The target is a helix-turn-helix domain-containing protein from Bacillota, and the sequence used here may be just one domain of it. The site is mostly helical, with aromatic and other nonpolar side chains lying among charged and polar ones.

Target sequence: MKSIKVMLKPNNKQKTKLFLYANTARFAYNWTIAKQQENFQNSGKFINDSILRKQFTQMKKLDEFNWLNNVSNNVTKQAIKDAC

Starting binder, a nanobody (VHH): QVQLVESGGGLVQPGGSLRLSCAASGSNFRNSEMGWYRQAPGKQRELVAHIFSTGLTNYADSVKGRFTISRDNAKNTVYLQMNSLKPEDTAVYYCNELRFPEGDSDDDVPPPSSSWGQGTQVTVSS

This is the structural model for those sequences.
């Protein structure tokens, strides 16, 4: 991870990017946990992470969630996989 | 039809506290994701805090440690406790409800429904 060397004294742009990545990954993880708990309550089973990624993609199209598009899709994809 | 009514805004001195409330009417509040957004004059609307149906939370970096979002599913209400208020917290605060379609269909996944309240003004000034 390239940012480890500068994490002790990051500049303002680096701080903003690190917080955005961390906040985005945490959001996607928490969202996935919530959706799977709802799915289990409603149907007795968890759903495939590929379906959750499709749902997450639809959420990112809303203006209020546009900030989720400022990081690589791999960040949110991995967070969704990790929560499953 | 979902209706969201915010309350609790007002004028407060720096370092003060306010508690915002958002009462939701409609079905299935306990499965909804709730959030608070704010918009200052001349600025874009930004996320302040988000709470999932599980009670898990996410905060904007600028408010972490000072603001707390919570929900009461029995009252269909979400709260924002705002402590240690600063002049830069001055904005109109909006409640948002995000609801996903029920089911696990993988055919043509529809977008979730997003609803907004009318907003409540928070002003932090000495």
């Amino acid at each position: 991870m390239k940012s480890i060397k500068v994490m002790l004294k990051p500049n303002n742009k680096q701080k903003t990017k690190l917080f955005l990545y961390a906040n985005t990954a945490r959001f996607a993880y928490n969202w996935t946990i919530a959706k799977q708990q709802e799915n289990f309550q409603n149907s007795g089973k968890f759903i495939n992470d590929s379906i959750l990624r499709k749902q997450f993609t639809q959420m990112k199209k809303l203006d209020e969630f546009n900030w989720l598009n400022n990081v690589s899709n791999n960040v949110t994809k991995q967070a969704i996989k990790d929560a499953c | 039809q979902v209706q969201l009514v915010e309350s609790g805004g007002g004028l407060v001195q720096p370092g003060g506290s306010l508690r915002l409330s958002c009462a939701a009417s409609g079905s299935n509040f306990r499965n909804s994701e709730m959030g608070w957004y704010r918009q200052a004059p001349g600025k874009q609307r930004e996320l302040v805090a988000h709470i999932f149906s599980t009670g898990l939370t996410n905060y904007a970096d600028s408010v972490k440690g000072r603001f707390t979002i919570s929900r009461d599913n029995a009252k269909n209400t979400v709260y924002l406790q705002m402590n240690s208020l600063k002049p830069e917290d001055t904005a109109v605060y909006y409640c948002n409800e995000l609801r996903f379609p029920e089911g696990d269909s993988d055919d043509d996944v529809p977008p979730p429904s997003s609803s907004w309240g009318q907003g409540t003004q928070v002003t932090v000034s000495s």

Numbering runs sequentially along each chain and follows no antibody scheme. The structures and binding effects described here, however plausible, are computed rather than measured.

At the start, the binder's CDR2 sets His50 against target Phe27 and Phe65, and Phe52 against target Phe27, Asn30, Trp31 and Ala34. From CDR3, Leu98 meets target Met59 and Phe65, while Phe100 meets target Trp31, Lys35 and Met59. Each design makes one substitution in the incumbent, the best binder so far, and is compared with it.

If Pro112Asn is applied to the binder, binding is predicted to drop sharply. This CDR3 proline rests against target Gln58 and Met59, and with asparagine the binder cannot be placed reliably on the target. Losing the ring may cost both a nonpolar contact and a restraint on the loop's backbone. The starting design remains the incumbent.

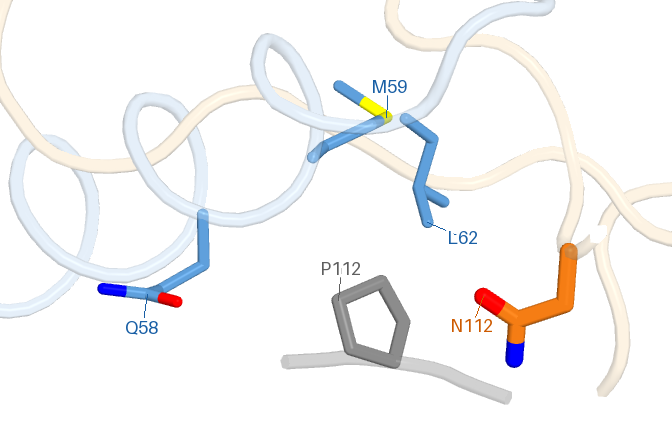
Pro112Asn laid onto the earlier pose, with the old side chain in gray, the new one in orange, and target Gln58, Met59 and Leu62 in blue. Throughout, dashed lines are the polar contacts of just the one model drawn; the text goes by what most predictions agree on, which may be fewer bonds.

The predicted outcome of Leu98Phe is a loss of binding to the target. Leucine at this CDR3 position sits against target Met59 and Phe65, whereas the phenylalanine design has no dependable bound arrangement. Both residues are hydrophobic, so the larger, flatter ring may simply fit less well. Leu98 stays.

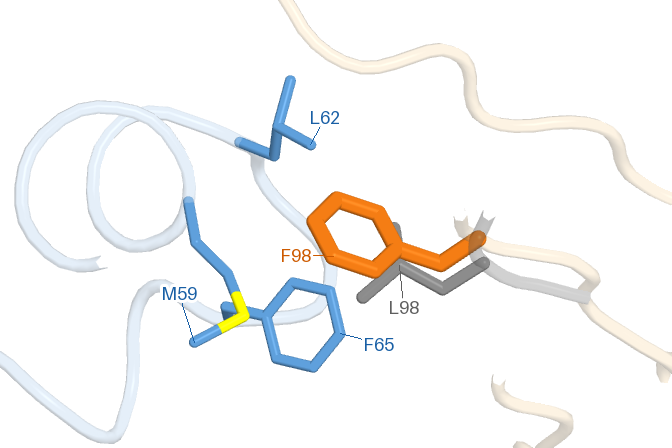
Leu98Phe beside target Met59, Leu62 and Phe65.

The model suggests that Glu33Leu leaves affinity higher than before. In CDR1, glutamate's hydrogen bond to target Trp31 gives way to leucine's contacts with target Phe27 and Phe65. Elsewhere, binder Thr54 takes over from Leu56 against target Ile33, and binder Asp106 leaves target Ile51. This aromatic patch probably suits a nonpolar side chain better than a carboxylate, which is costly to remove from water. The design becomes the incumbent.

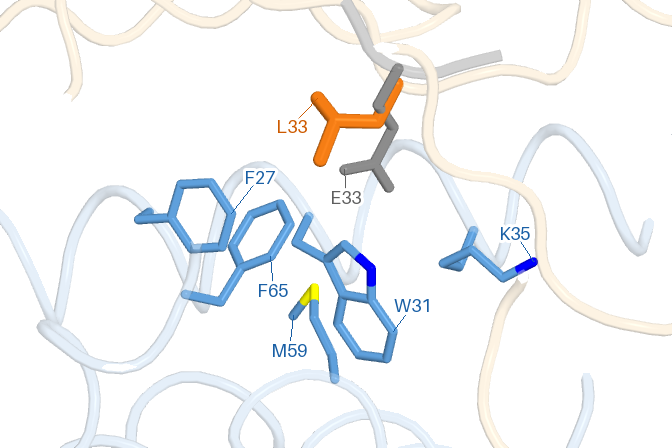
Glu33Leu among target Phe27, Trp31, Lys35, Met59 and Phe65.

For Ser53Asn, the computed change in binding is a decrease. The CDR2 serine lies against target Glu38 and hydrogen-bonds to it, while asparagine only grazes target Ala34 and Glu38. An amide can also donate a hydrogen bond, but the short hydroxyl seems better matched to the spacing here. Ser53 is kept.

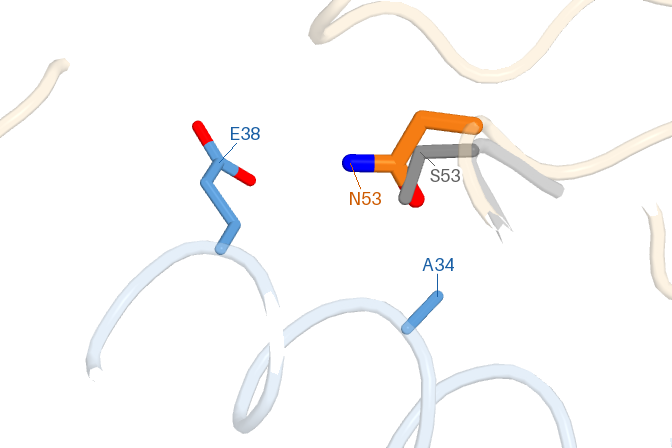
Ser53Asn with target Ala34 and Glu38.

If the binder takes Pro111Arg, binding is expected to fall steeply. Pro111, in CDR3, only brushes target Gln58, yet the arginine design yields no trustworthy placement. So light a contact hardly explains the loss, and the proline may matter more for shaping the loop. The incumbent stands.

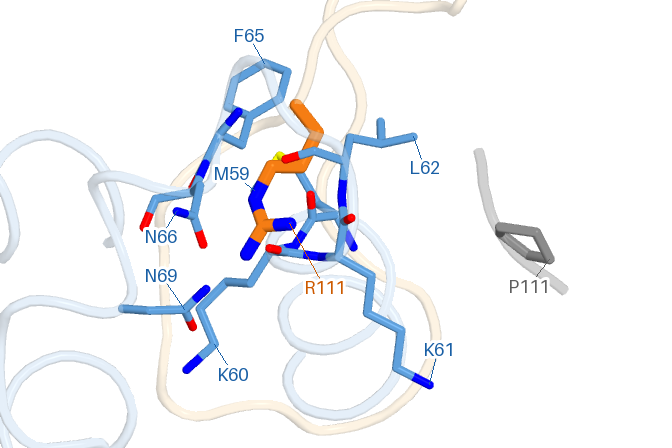
Pro111Arg laid onto the earlier pose, near target Met59, Lys60, Lys61, Leu62 and Phe65.

The modelled outcome of Pro112Trp is weaker binding. Proline's fit against target Gln58 and Met59 is replaced by a complex too uncertain to interpret. A much larger nonpolar surface apparently cannot stand in for the compact ring and its constrained backbone, and the substitution is dropped.

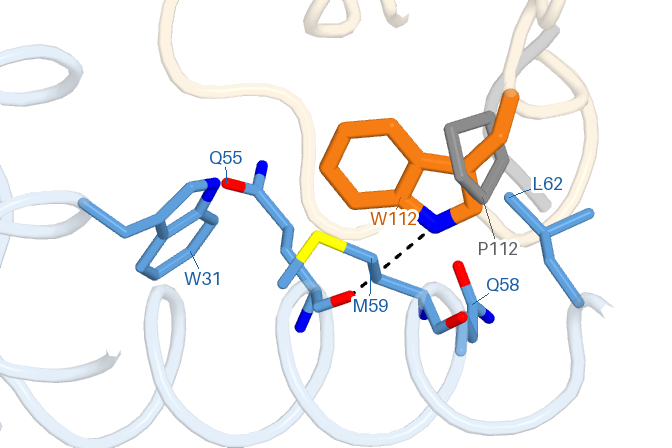
Pro112Trp with target Trp31, Gln55, Gln58, Met59 and Leu62.

According to the model, Ser114Glu leaves affinity lower than before. The CDR3 serine hydrogen-bonds to target Glu64, but glutamate finds no lasting partner. Binder Tyr37 also loses its hydrogen bond to the backbone of target Glu64, and binder Leu47 and Thr54 part from target Trp67 and Ile33, respectively. Repulsion between the carboxylates plausibly loosens this part of the interface. Ser114 is retained.

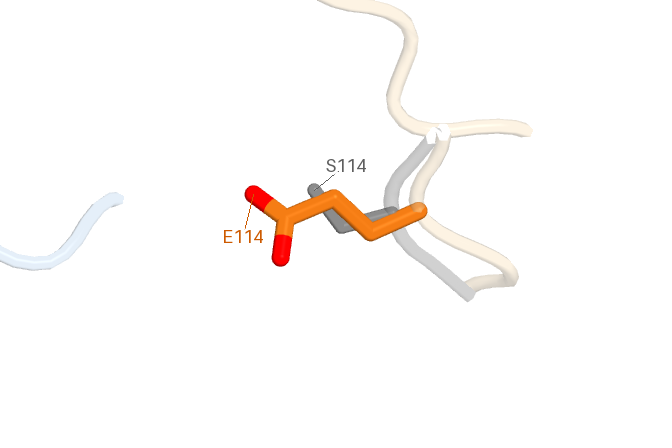
Ser114Glu with the old binder laid onto the new pose and no target residue near enough to draw.

The predicted effect of Pro112Val on binding is a decrease. Valine keeps no consistent hold on the target where proline meets Gln58 and Met59, and the binder sits in a different pose. Since a residue of similar size also falls short, as asparagine and tryptophan do, proline's backbone geometry is the likely requirement. The incumbent is unchanged.

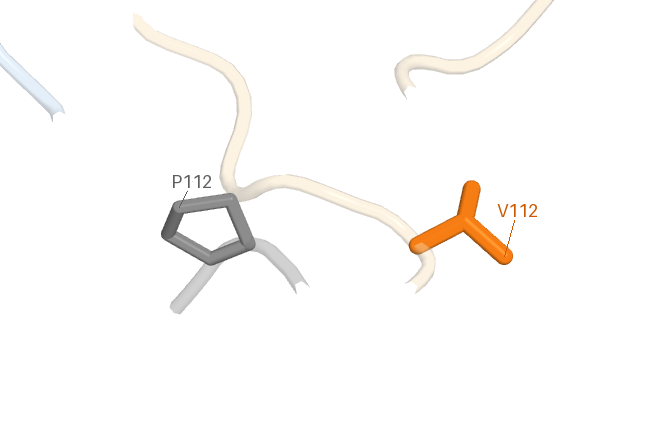
Pro112Val with the old binder laid onto the new pose and no target residue within drawing range.

If Pro111Tyr is introduced, predicted binding goes down by a wide margin. Proline's glancing contact with target Gln58 has no clear counterpart, because the tyrosine design cannot be positioned with confidence. An aromatic residue thus fares much like the charged arginine, which again points to loop shape. Pro111 stays.

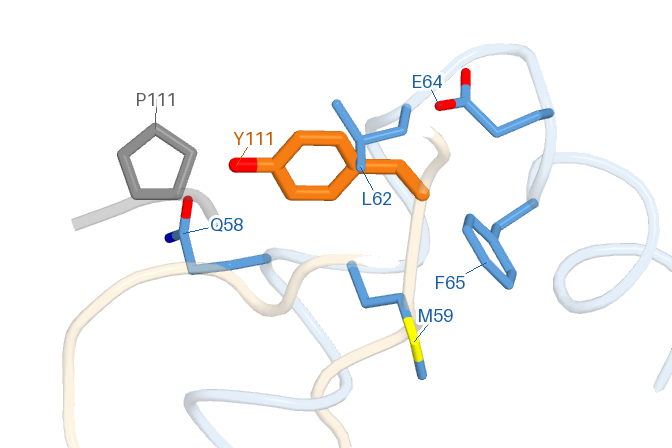
Pro111Tyr laid onto the earlier pose, with target Gln58, Met59, Leu62, Glu64 and Phe65.

The computed outcome of Leu56Phe is no real change in binding. Either side chain at this CDR2 position leans on target Asn30, and binder Asp106 regains its contact with target Ile51. The ring reaches no new partner, so its extra surface seems to go unused. The incumbent keeps leucine.

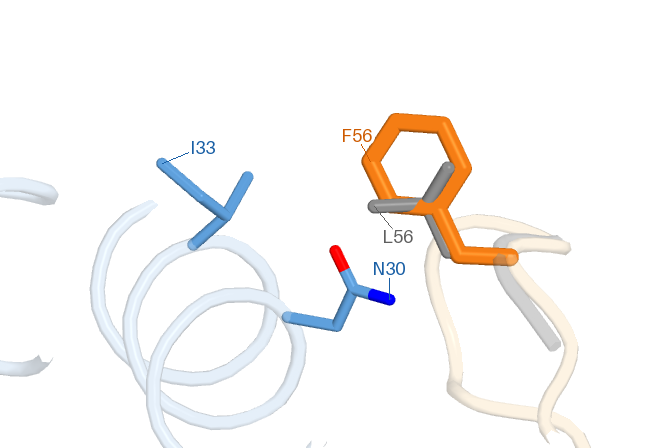
Leu56Phe beside target Asn30 and Ile33.

The model suggests that Leu98Ile lowers affinity. Isoleucine still meets target Phe65 but gives up target Met59. Binder Ser53 and Phe100 also lose their close fit with target Glu38 and Gln55, respectively. New contacts do not compensate: binder Leu56 reaches target Ile33, binder Pro112 reaches target Leu62, and binder Trp116 hydrogen-bonds to target Glu64. Leucine and isoleucine are isomers, so the position of the branch probably makes the difference, and leucine is kept.

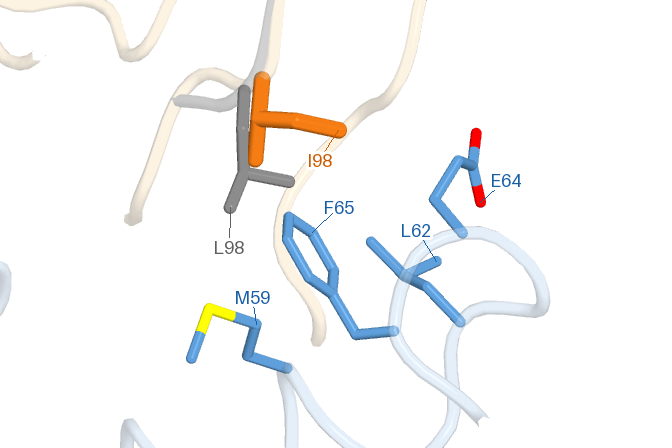
Leu98Ile with target Met59, Leu62, Glu64 and Phe65.

For His50Tyr, the expected change in binding is a decrease. Tyrosine preserves this CDR2 position's contacts with target Phe27 and Phe65, but binder Leu33 loses touch with target Phe27. The larger ring may crowd a neighbour that shares the same aromatic patch. His50 remains.

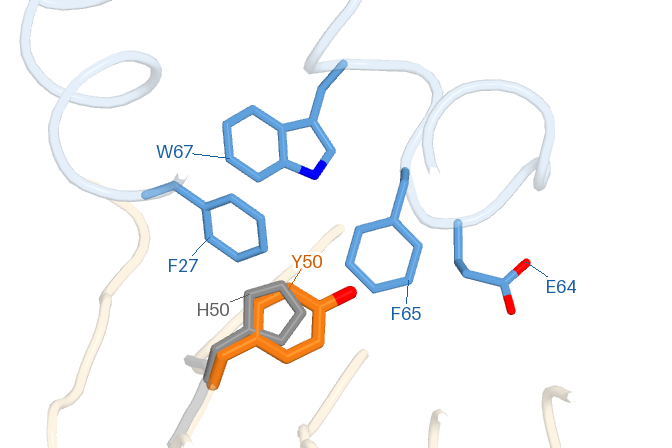
His50Tyr among target Phe27, Glu64, Phe65 and Trp67.

If Asp104Val is applied, binding is predicted to go up. The CDR3 aspartate only skims target Ile47 and Ile51, whereas valine settles against Ile51. Along the binder's loop, Asp106 also meets target Ile51 and the backbone of Val109 hydrogen-bonds to target Gln58, though binder Thr54 loses target Gln37. A small hydrophobic residue is a natural partner for isoleucine and may help seat the loop. This design is the new incumbent, carrying Glu33Leu with it.

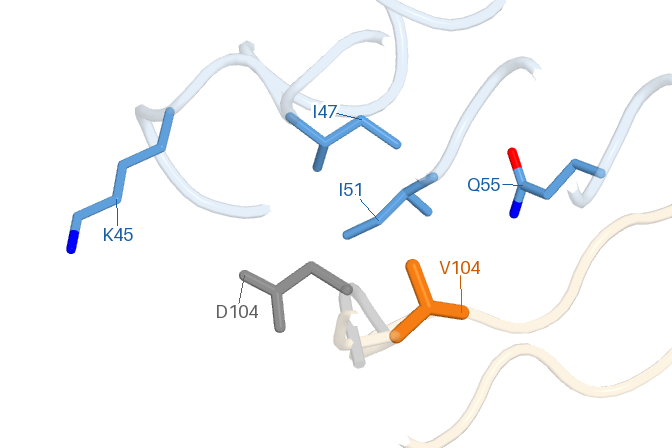
Asp104Val near target Lys45, Ile47, Ile51 and Gln55.

The predicted outcome of Asn31Lys is essentially unchanged binding. At this CDR1 position, both residues lie against target Glu38 and hydrogen-bond to target Asn42. A positive charge beside the glutamate brings no evident benefit, perhaps because water screens it. Asn31 is retained.

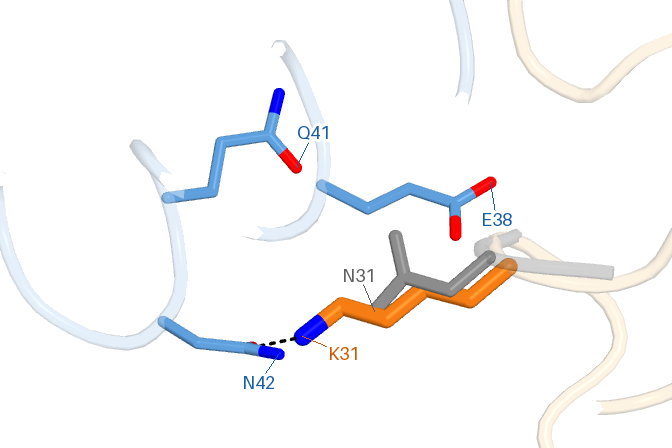
Asn31Lys with target Glu38, Gln41 and Asn42.

In the model, Leu56Val leaves affinity higher than before. Valine touches target Asn30 just as leucine does, and the only new feature is that binder Lys64, in the framework, comes close to the similarly charged target Arg26. That would ordinarily be unfavorable, so the contacts do not explain the gain. The design becomes the incumbent.

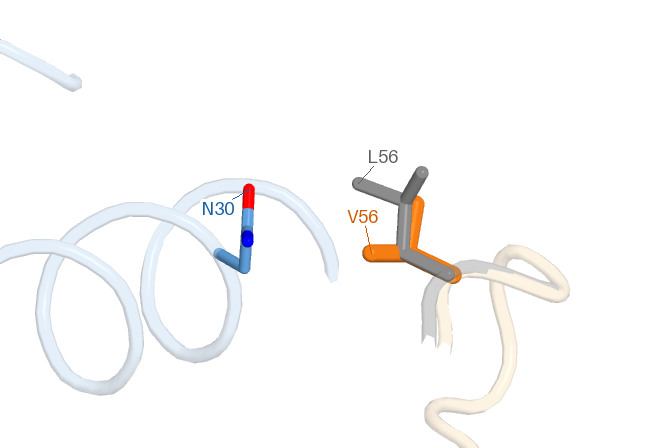
Leu56Val beside target Asn30.

The computed change in binding for Leu33Met is negligible. Methionine covers target Phe27 and Phe65 as leucine does, which supports the idea that this patch accepts medium-sized nonpolar side chains of more than one shape. Leu33 is carried forward.

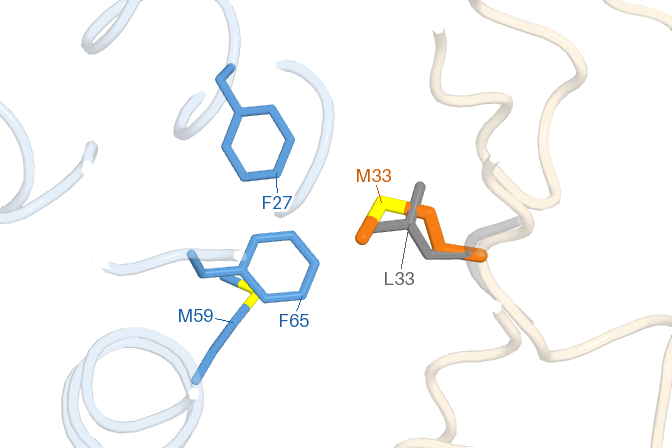
Leu33Met with target Phe27, Met59 and Phe65.

If the binder takes Leu98Gln, binding is expected to go down sharply. Glutamine still lies against target Met59 and Phe65, and binder Pro112 even gains contact with target Met59. The likely cost is chemical: a polar amide set against nonpolar side chains gives up water without getting hydrogen bonds in return. Leu98 stays.

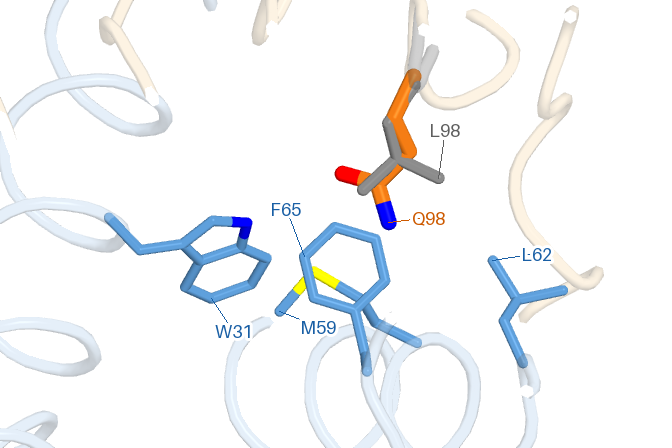
Leu98Gln among target Trp31, Met59, Leu62 and Phe65.

The modelled outcome of Asn31His is no real change in binding. Histidine keeps the contact with target Glu38 and adds a hydrogen bond to target Gln41, while binder Lys64 no longer sits near target Arg26. As with lysine, the polar interactions here may be worth little more than those with water. The incumbent holds.

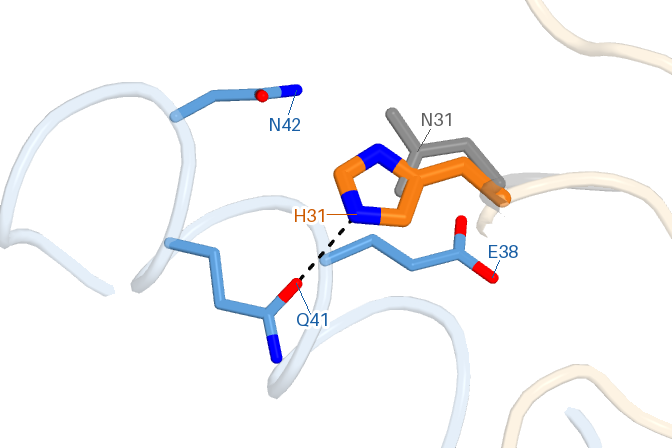
Asn31His with target Glu38, Gln41 and Asn42.

The best design overall combines Glu33Leu, Leu56Val and Asp104Val. It is predicted to bind far better than the starting nanobody, with moderate confidence in the modelled interface.

Final sequence: QVQLVESGGGLVQPGGSLRLSCAASGSNFRNSLMGWYRQAPGKQRELVAHIFSTGVTNYADSVKGRFTISRDNAKNTVYLQMNSLKPEDTAVYYCNELRFPEGVSDDDVPPPSSSWGQGTQVTVSS

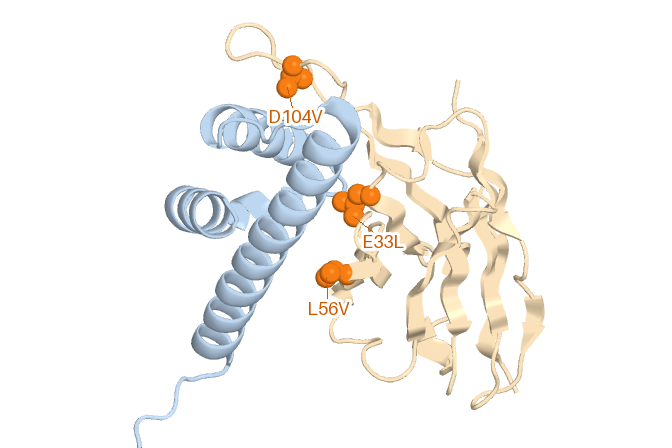
The whole final complex, with the target in pale blue, the binder in pale orange, and binder Leu33, Val56 and Val104 as orange spheres.

The predictions favor a binder that covers target Phe27, Trp31, Met59 and Phe65 with well-fitted, largely nonpolar side chains. On the binder, that means leucine or methionine at 33, leucine at 98 and histidine rather than tyrosine at 50. Binder Phe52 and Phe100 also cover this surface, although no substitution tests them. Valine is favored at binder position 104, against target Ile51, and for unclear reasons at 56. The target's acidic Glu38 and Glu64 suit the small hydroxyl donors of binder Ser53 and Ser114, while binder position 31 accepts asparagine, lysine or histidine about equally.

The predictions disfavor replacing binder Pro111 or Pro112, which probably hold CDR3 in shape, and putting an aromatic, beta-branched or polar residue at 98. They also argue against acidic side chains facing the target's aromatic patch, its Ile51 or its Glu64.